User: The target is a bacterial DUF4145 domain-containing protein, possibly just one domain of it, and the binder is a nanobody.

Target sequence: MQGVMLGQLNTLKHDIENDLIFNLEKQTIGSVVADFLSLAKVSIEEKNKDVAAVLASAAIEDALKRYALLNGLEISEKKMDEVVNAIKSVGLLKGPQASLLSAYVKTRNKAFHAEWDNLETPEVKSLISFTEEFILKNLS

Starting nanobody: QVQLQESGGGLVQPGGSLRLSCAASGDIRNFKLMGWYRQSPGKQRELVATIIFEYFIFHVYSVKGRFTISRENAKNAWYLQMNSLKPEDTGVYYCHAIDRGYRSSWGQGTQVTVSS

Co-folded model of the target and the binder:
């Protein structure tokens, strides 16, 4: 079934220029983020914190950029800190998620810069959980 | 359980190139993840590059633009093309996979040494 879905996705990308194609691509991207988080949890169970951190970091970055775009923010070419600041400055993120977001962007930066010695498993687990909650609250 | 075997390591001068290969004993089309790690002397094994769900490719920033991970389903293999090698790239390189059953497998490692 996944191979058939991937084949259909390739066909839909060929047709992408319509509002319908945009909506289907949005759903496909959401499914990819969910797959990344599932594999991140498996990677934690296999004691592969580096892979788990990469997956969770890609997921939170994608989720934040999608949230900003869905709410009309211009984020092309912006760094993650700039995306986070844009979301906060217009009041799109409040409460505990807003308070913790900078810490999780730091976790993401450690992963992308291969600072594995400064990146512990509990921190990665927290990033996974935060990303799941963010998606549920803001993108479902 | 899939068996993995690396090849292609060796001694190379700075600025040189190597191509690592990871051969798998089974069909890689349905793997969730395949990748390369390296272990420098005195350090823990660290991720270098990975292909996830056949379509997401990630390289750590220190190798981006110099290393390229790729796959060849017909040969049940994936590769790490390493260009513009630096002494800090020296280490043992391991291939890694998570198969369709979510089981993790590691190769035995291949030594890459970048030295004058």
């Amino acid at each position: 079934m996944q191979g058939v879905m991937l084949g259909q996705l390739n066909t839909l990308k060929h047709d992408i220029e319509n509002d319908l194609i945009f909506n289907l691509e949005k759903q496909t991207i959401g499914s990819v983020v969910a797959d990344f988080l599932s594999l991140a949890k498996v990677s934690i169970e296999e004691k592969n914190k580096d892979v788990a951190a990469v997956l969770a970091s890609a997921a939170i970055e994608d989720a934040l950029k999608r949230y900003a775009l869905l709410n009309g923010l211009e984020i092309s070419e912006k760094k993650m800190d700039e995306v986070v600041n844009a979301i906060k400055s217009v009041g799109l993120l409040k409460g505990p998620q807003a308070s913790l977001l900078s810490a999780y962007v730091k976790t993401r930066n450690k992963a992308f810069h291969a600072e594995w010695d400064n990146l512990e498993t509990p921190e990665v687990k927290s990033l996974i959980s935060f990303t799941e909650e963010f998606i549920l609250k803001n993108l479902s | 359980q899939v068996q993995l075997q690396e090849s292609g390591g060796g001694l190379v001068q700075p600025g040189g190139s190597l191509r690592l290969s990871c051969a798998a004993s089974g069909d890689i089309r349905n793997f969730k993840l395949m990748g390369w790690y390296r272990q420098s002397p005195g350090k823990q094994r660290e991720l270098v590059a990975t292909i996830i769900f056949e379509y997401f490719i990630f390289h750590v920033y220190s190798v981006k633009g110099r290393f390229t991970i790729s796959r060849e389903n017909a040969k049940n293999a994936w590769y790490l093309q390493m260009n513009s090698l630096k002494p800090e790239d020296t280490g043992v390189y391991y291939c890694h996979a998570i198969d369709r059953g979510y089981r993790s497998s590691w190769g035995q490692g291949t030594q890459v040494t970048v030295s004058s």

What is the site like?

Model: It is mostly helical, with some loops, and mixes hydrophobic and polar side chains. Numbering runs sequentially along each chain, not by an antibody scheme. All structures and binding changes here are computed predictions, not observations. Each step changes the incumbent, the best design so far.

User: Up, down, or flat: predicted binding after S104D in the nanobody's CDR3?

Model: Down. The change gives a small, neutral side chain a negative charge. Neither the start nor this variant has a reliable placement on the target, so contacts can't explain the drop.

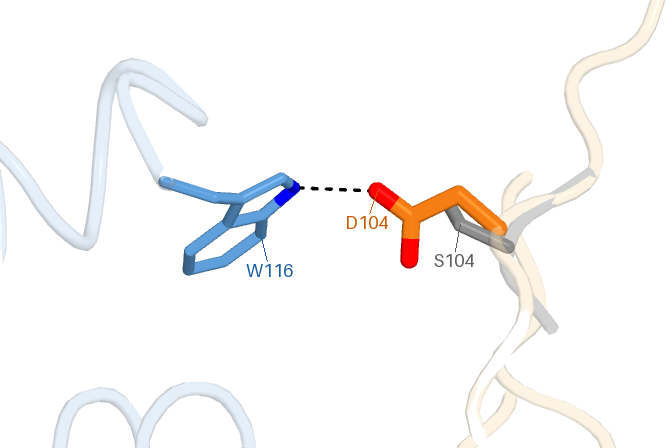
S104D near target W116, with the old binder overlaid on the new pose, the old side chain gray, the new one orange and target residues blue. Dashes in these pictures mark polar contacts in a single prediction; the discussion ignores those that don't recur across predictions.

User: Would E54M in CDR2 with I98S in CDR3 make a stronger or a weaker candidate?

Model: Weaker, the prediction suggests. One change removes a charge and the other a branched hydrophobic group. The placement stays uncertain, and their effects can't be separated.

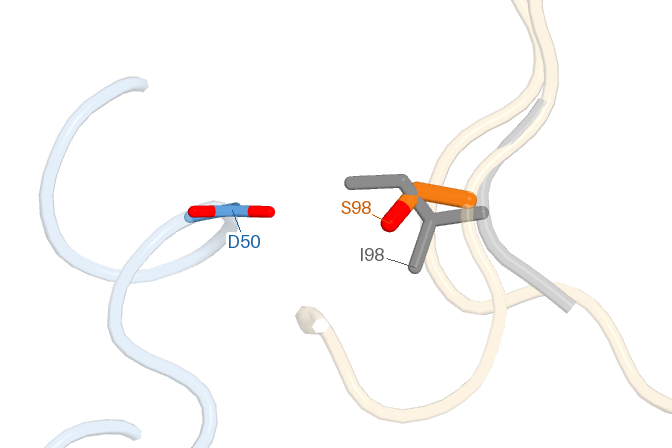
I98S near target D50, with the old binder overlaid on the new pose.

User: Would S104N bind better or worse than the incumbent?

Model: It is predicted to bind worse, again without a dependable pose. Asparagine is neutral, so charge alone seems unlikely to explain why both replacements trail serine.

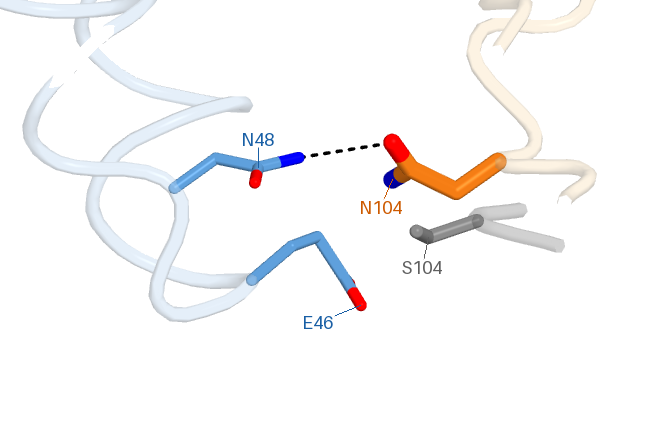
S104N with target E46 and N48.

User: Which better describes F58W in CDR2, a stronger binder or a weaker one?

Model: A weaker one, as modelled. Tryptophan offers a larger aromatic surface, but the nanobody still finds no definite position.

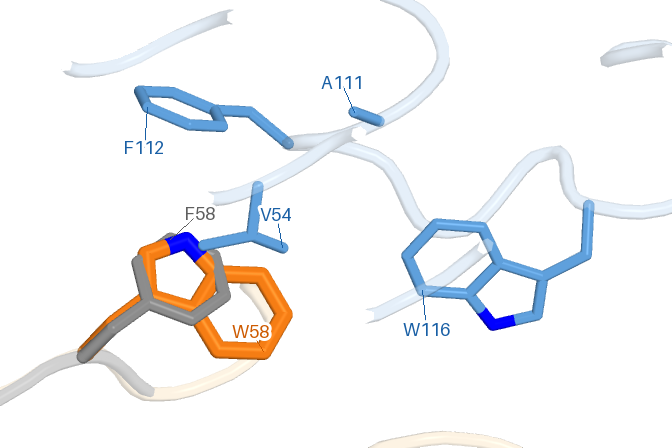
F58W with target V54, A111, F112 and W116.

User: Up, down, or flat: how do Y55D and F58E together affect binding?

Model: Down, by the prediction. Both CDR2 rings become acids. Losing hydrophobic surface could be costly, though there are no trustworthy contacts to check that against.

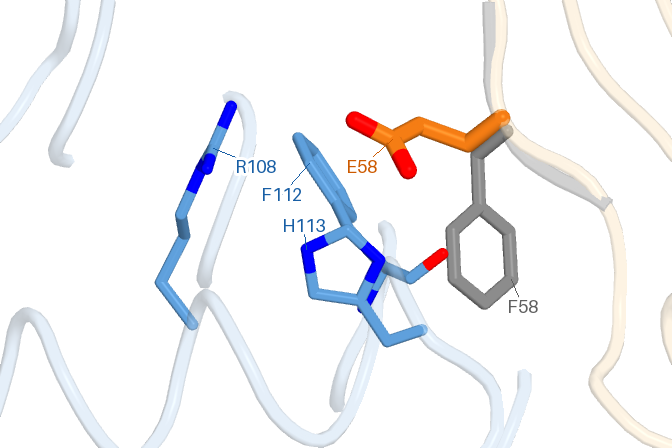
F58E near target R108, F112 and H113, with the old binder overlaid on the new pose.

User: And after Y55G with Y102F?

Model: Predicted binding goes down. CDR2 loses a ring and CDR3 a hydroxyl. With the complex still ill-defined, either could be responsible.

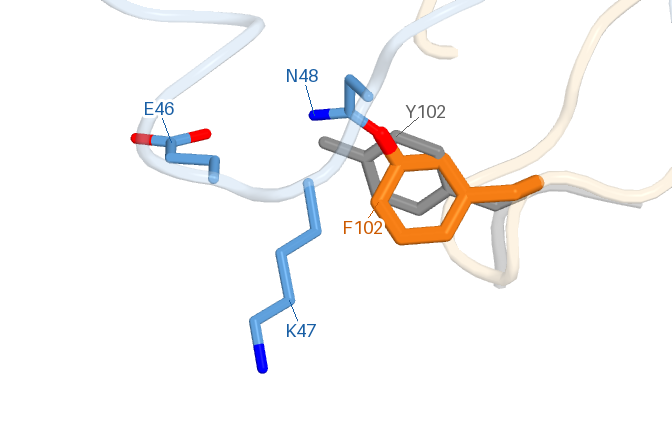
Y102F near target E46, K47 and N48, with the old binder overlaid on the new pose.

User: Is L33I in CDR1 a stronger or a weaker candidate?

Model: Weaker, it seems from the model. Isoleucine keeps the size but branches closer to the backbone. The pose is too uncertain to show why that matters.

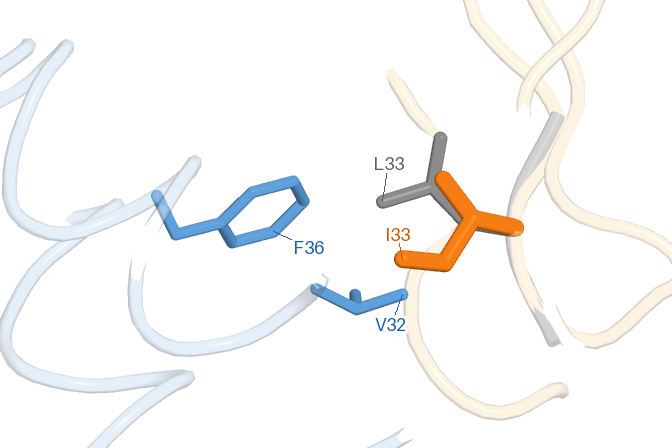
L33I near target V32 and F36, with the old binder overlaid on the new pose.

User: Does F58D bind better or worse?

Model: Worse than the incumbent, in the computation. A short acid replaces the hydrophobic ring, this time as a lone change, and no clear binding mode emerges.

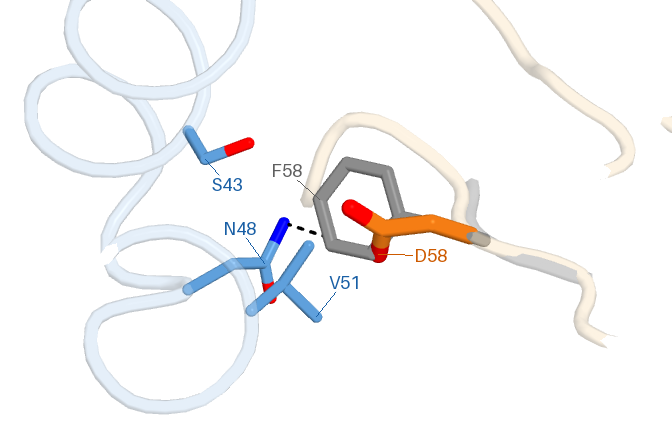
F58D near target S43, N48 and V51, with the old binder overlaid on the new pose.

User: Is F58H a stronger binder or a weaker one?

Model: A weaker one is expected, still without a settled pose. Histidine keeps a ring, but a smaller, polar one. Since tryptophan and aspartate also trail, this position may want phenylalanine's particular size and hydrophobicity. The start remains the incumbent.

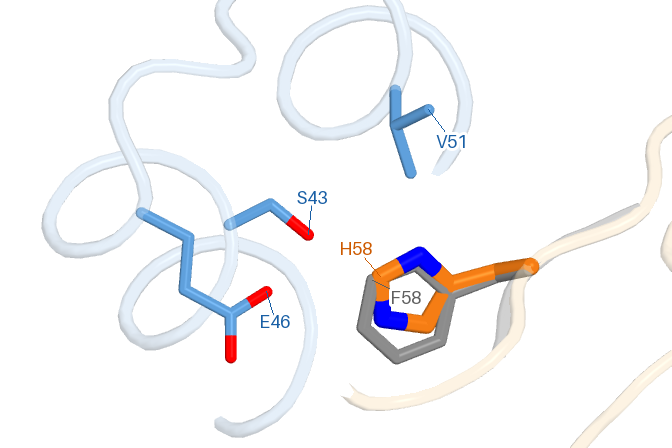
F58H near target S43, E46 and V51, with the old binder overlaid on the new pose.

User: Up, down, or flat for R103E in CDR3?

Model: Up, in the prediction, and it becomes the incumbent. The nanobody now takes a recognizable position on the target. Yet its E103 has no consistent partner there, so direct contacts don't explain the gain from this charge reversal.

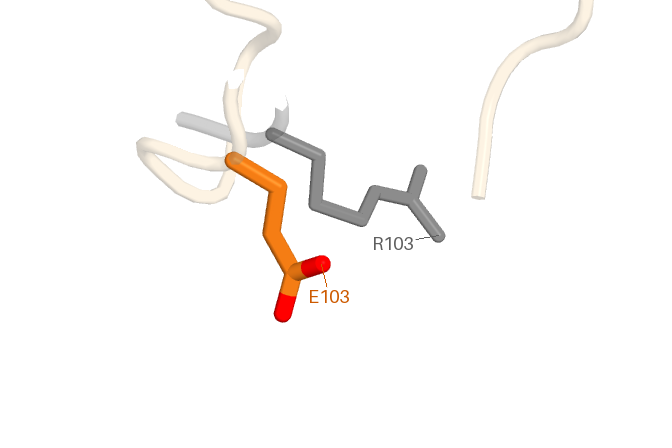
R103E, with no target residue close enough to be drawn.

User: What happens to binding after I52V in CDR2?

Model: Predicted binding goes up, and the change is carried forward. Valine lies against target F36 and L55, just as isoleucine does. The nanobody repositions, and its F56 gains contact with target V54. Trimming a methyl group may let the loop settle more closely onto this hydrophobic patch.

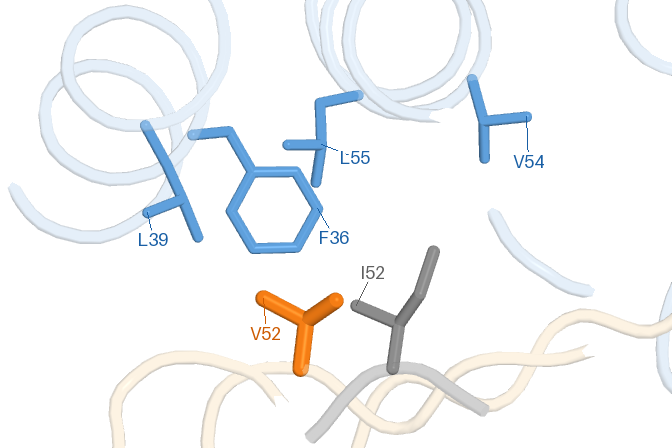
I52V with target F36, L39, V54 and L55.

User: Would S104L be a stronger or a weaker candidate?

Model: Weaker, the model suggests. Serine sits against target E46, whereas leucine only grazes E46 and N48. Nanobody Y37 gains contact with target V51, and nanobody Y61 with target F112, but the design still falls behind. A bulky hydrocarbon probably suits this polar spot poorly.

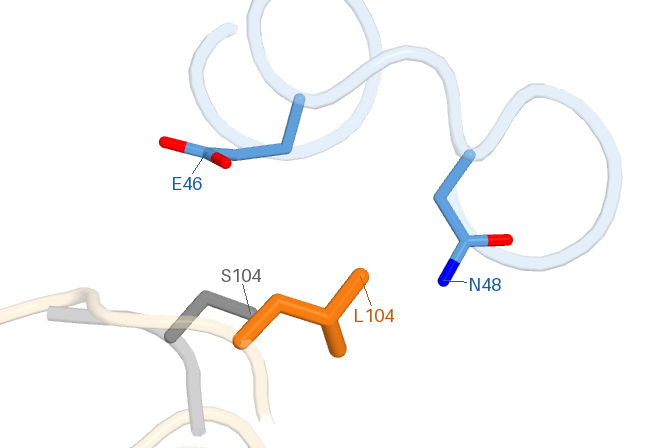
S104L with target E46 and N48.

User: Would F56G in CDR2 bind better or worse?

Model: Far worse, by the prediction. The phenylalanine nestles among target L20, F36, V54 and A58, all hydrophobic. With glycine there, the nanobody no longer has a reliable placement. The ring is likely an anchor, though glycine may also loosen the loop.

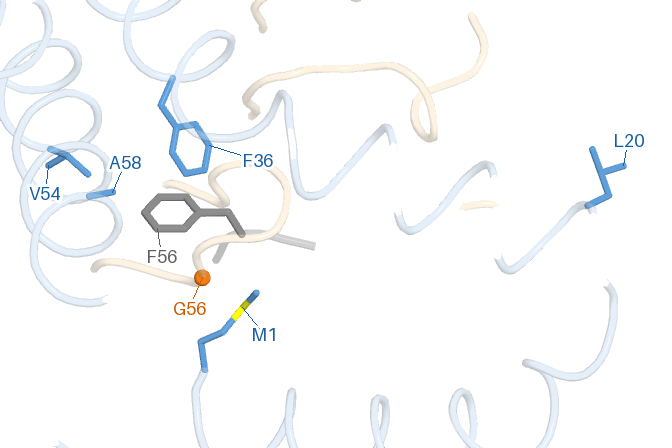
F56G with target M1, L20, F36, V54 and A58.

User: Which describes L33F with S104G, stronger or weaker?

Model: A much weaker predicted binder. In the incumbent, L33 rests on target L39 and V51, and S104 on target E46. With both changes, the pose becomes uncertain. The larger ring might crowd its neighbors, or glycine might slacken CDR3; this step can't distinguish them.

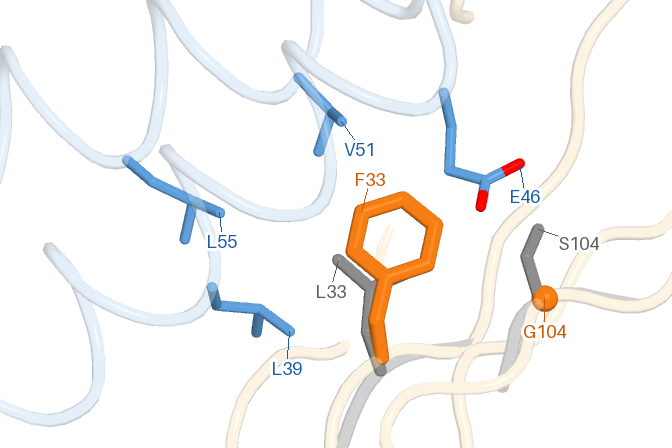
L33F and S104G with target L39, E46, V51 and L55, the variant overlaid on the earlier design's pose.

User: Up, down, or flat: how do F53L in CDR2 and E103R affect binding?

Model: Up, as computed, giving a new incumbent. Leucine keeps phenylalanine's contacts with target D35 and F36 but gives up L39. The restored arginine, like the glutamate, has no lasting target partner, so an acid at 103 is evidently not essential.

The nanobody also shifts. Its K32 forms a salt bridge with target D35, its Y102 meets target S38, and its S104 goes from simply touching target E46 to hydrogen bonding with it. These polar pairings may explain the gain, but neither change can take the credit alone.

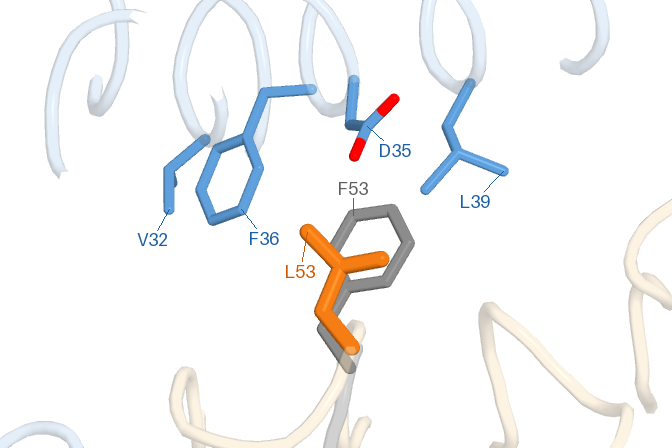
F53L with target V32, D35, F36 and L39.

User: And binding after L53H with R100K in CDR3?

Model: Up in the model, and both are carried forward. Where leucine leans on target D35 and F36, histidine hydrogen bonds to D35, a natural partner for a donor. Neither arginine nor lysine at 100 engages the target consistently.

In the nanobody's framework, V60 gains contact with target W116 and Y61 with target F112, while in CDR2, V52 loses target L55. The hydrogen bond is a plausible cause of the improvement, though the histidine isn't tested alone.

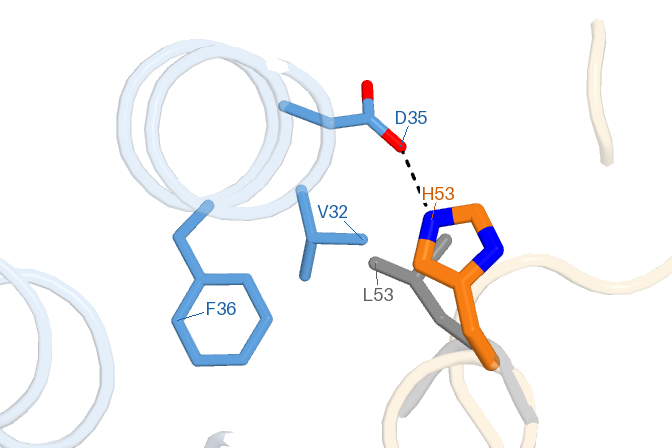
L53H with target V32, D35 and F36.

User: Is S104G by itself a stronger or a weaker candidate?

Model: Weaker, it appears from the prediction. Glycine still hydrogen bonds to target E46, now through its backbone, and nanobody V52 regains target L55. But the framework suffers: the nanobody's own E46 loses its hydrogen bond to target W116, and its Y61 loses both its packing and its backbone hydrogen bond with target F112. Serine, small but able to donate a side-chain hydrogen bond, may help hold the whole nanobody in register.

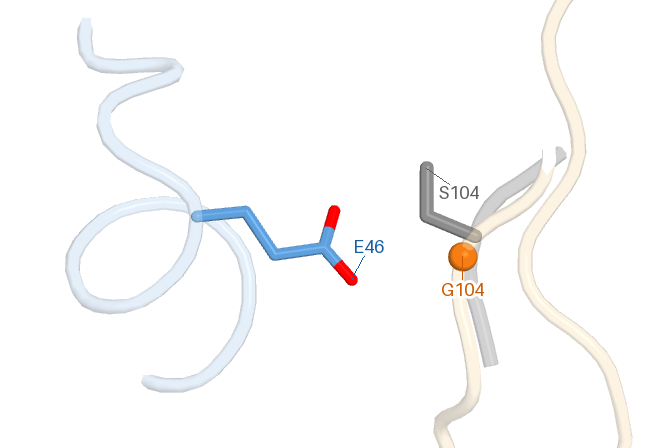
S104G with target E46.

User: Would F56Y with F58L bind better or worse than the incumbent?

Model: It is predicted to bind far worse. At 56, tyrosine keeps target F36 and picks up L24, but leaves V54 and A58. At 58, leucine keeps target V54 but loses F112.

The nanobody moves, bringing its H53 against target D35 and its W106 against target N48. Meanwhile its Y37 loses a hydrogen bond to target N48, and its Y55 comes away from target V32. A hydroxyl may be unwelcome in the hydrophobic patch, and leucine may be too small to span V54 and F112, but the effects aren't separated.

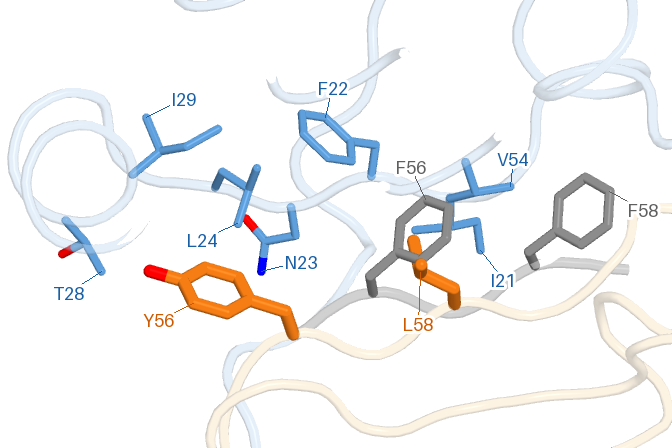
F56Y and F58L with target I21, F22, N23, L24, T28, I29 and V54.

User: Which design comes out best overall?

Model: The one carrying I52V, F53H and R100K, with position 103 back to arginine. It is predicted to bind far better than the start, and the modelled interface is moderately confident.

Final nanobody: QVQLQESGGGLVQPGGSLRLSCAASGDIRNFKLMGWYRQSPGKQRELVATIVHEYFIFHVYSVKGRFTISRENAKNAWYLQMNSLKPEDTGVYYCHAIDKGYRSSWGQGTQVTVSS

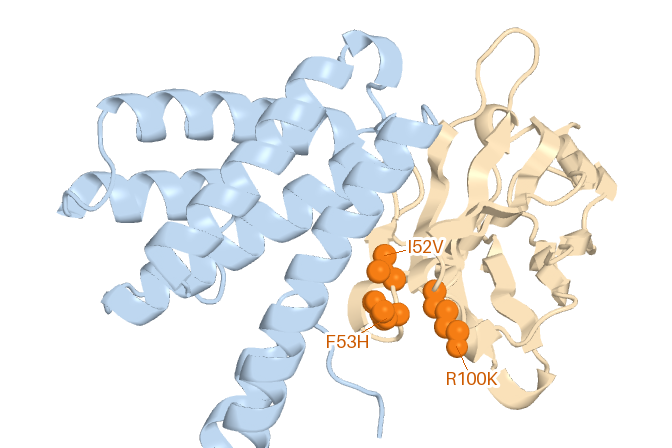
The whole final complex, with the target pale blue, the binder pale orange and side chains that differ from the start as orange spheres.

User: So what does this target want from a binder?

Model: The predictions favor a hydrophobic center supplied by CDR2. Nanobody F56 covers target F36, V54 and A58, while F58 spans target V54 and F112. Beside them, a compact valine at 52 meets target F36, and Y55 lies over target G3, V4, T28 and V32.

Around that center, they favor hydrogen bond donors and positive charge facing the target's acids: nanobody K32, H53 and Y102 at target D35, and a small serine at 104 for target E46. Nanobody I98 and Y102 also cover target L39.

The framework contributes too, though no step changes it. Nanobody Y37 hydrogen bonds to target N48, and L47 to target D50 through the backbone. Nanobody E46 and V60 meet target W116, and Y61 pairs backbones with target F112.

The predictions argue against removing the ring at 56, replacing the phenylalanine at 58 or the serine at 104, and putting isoleucine at 33. Other losing changes come only in pairs, so the case against each is less firm. Positions 100 and 103 make no consistent target contact, so the interface gives little guidance there.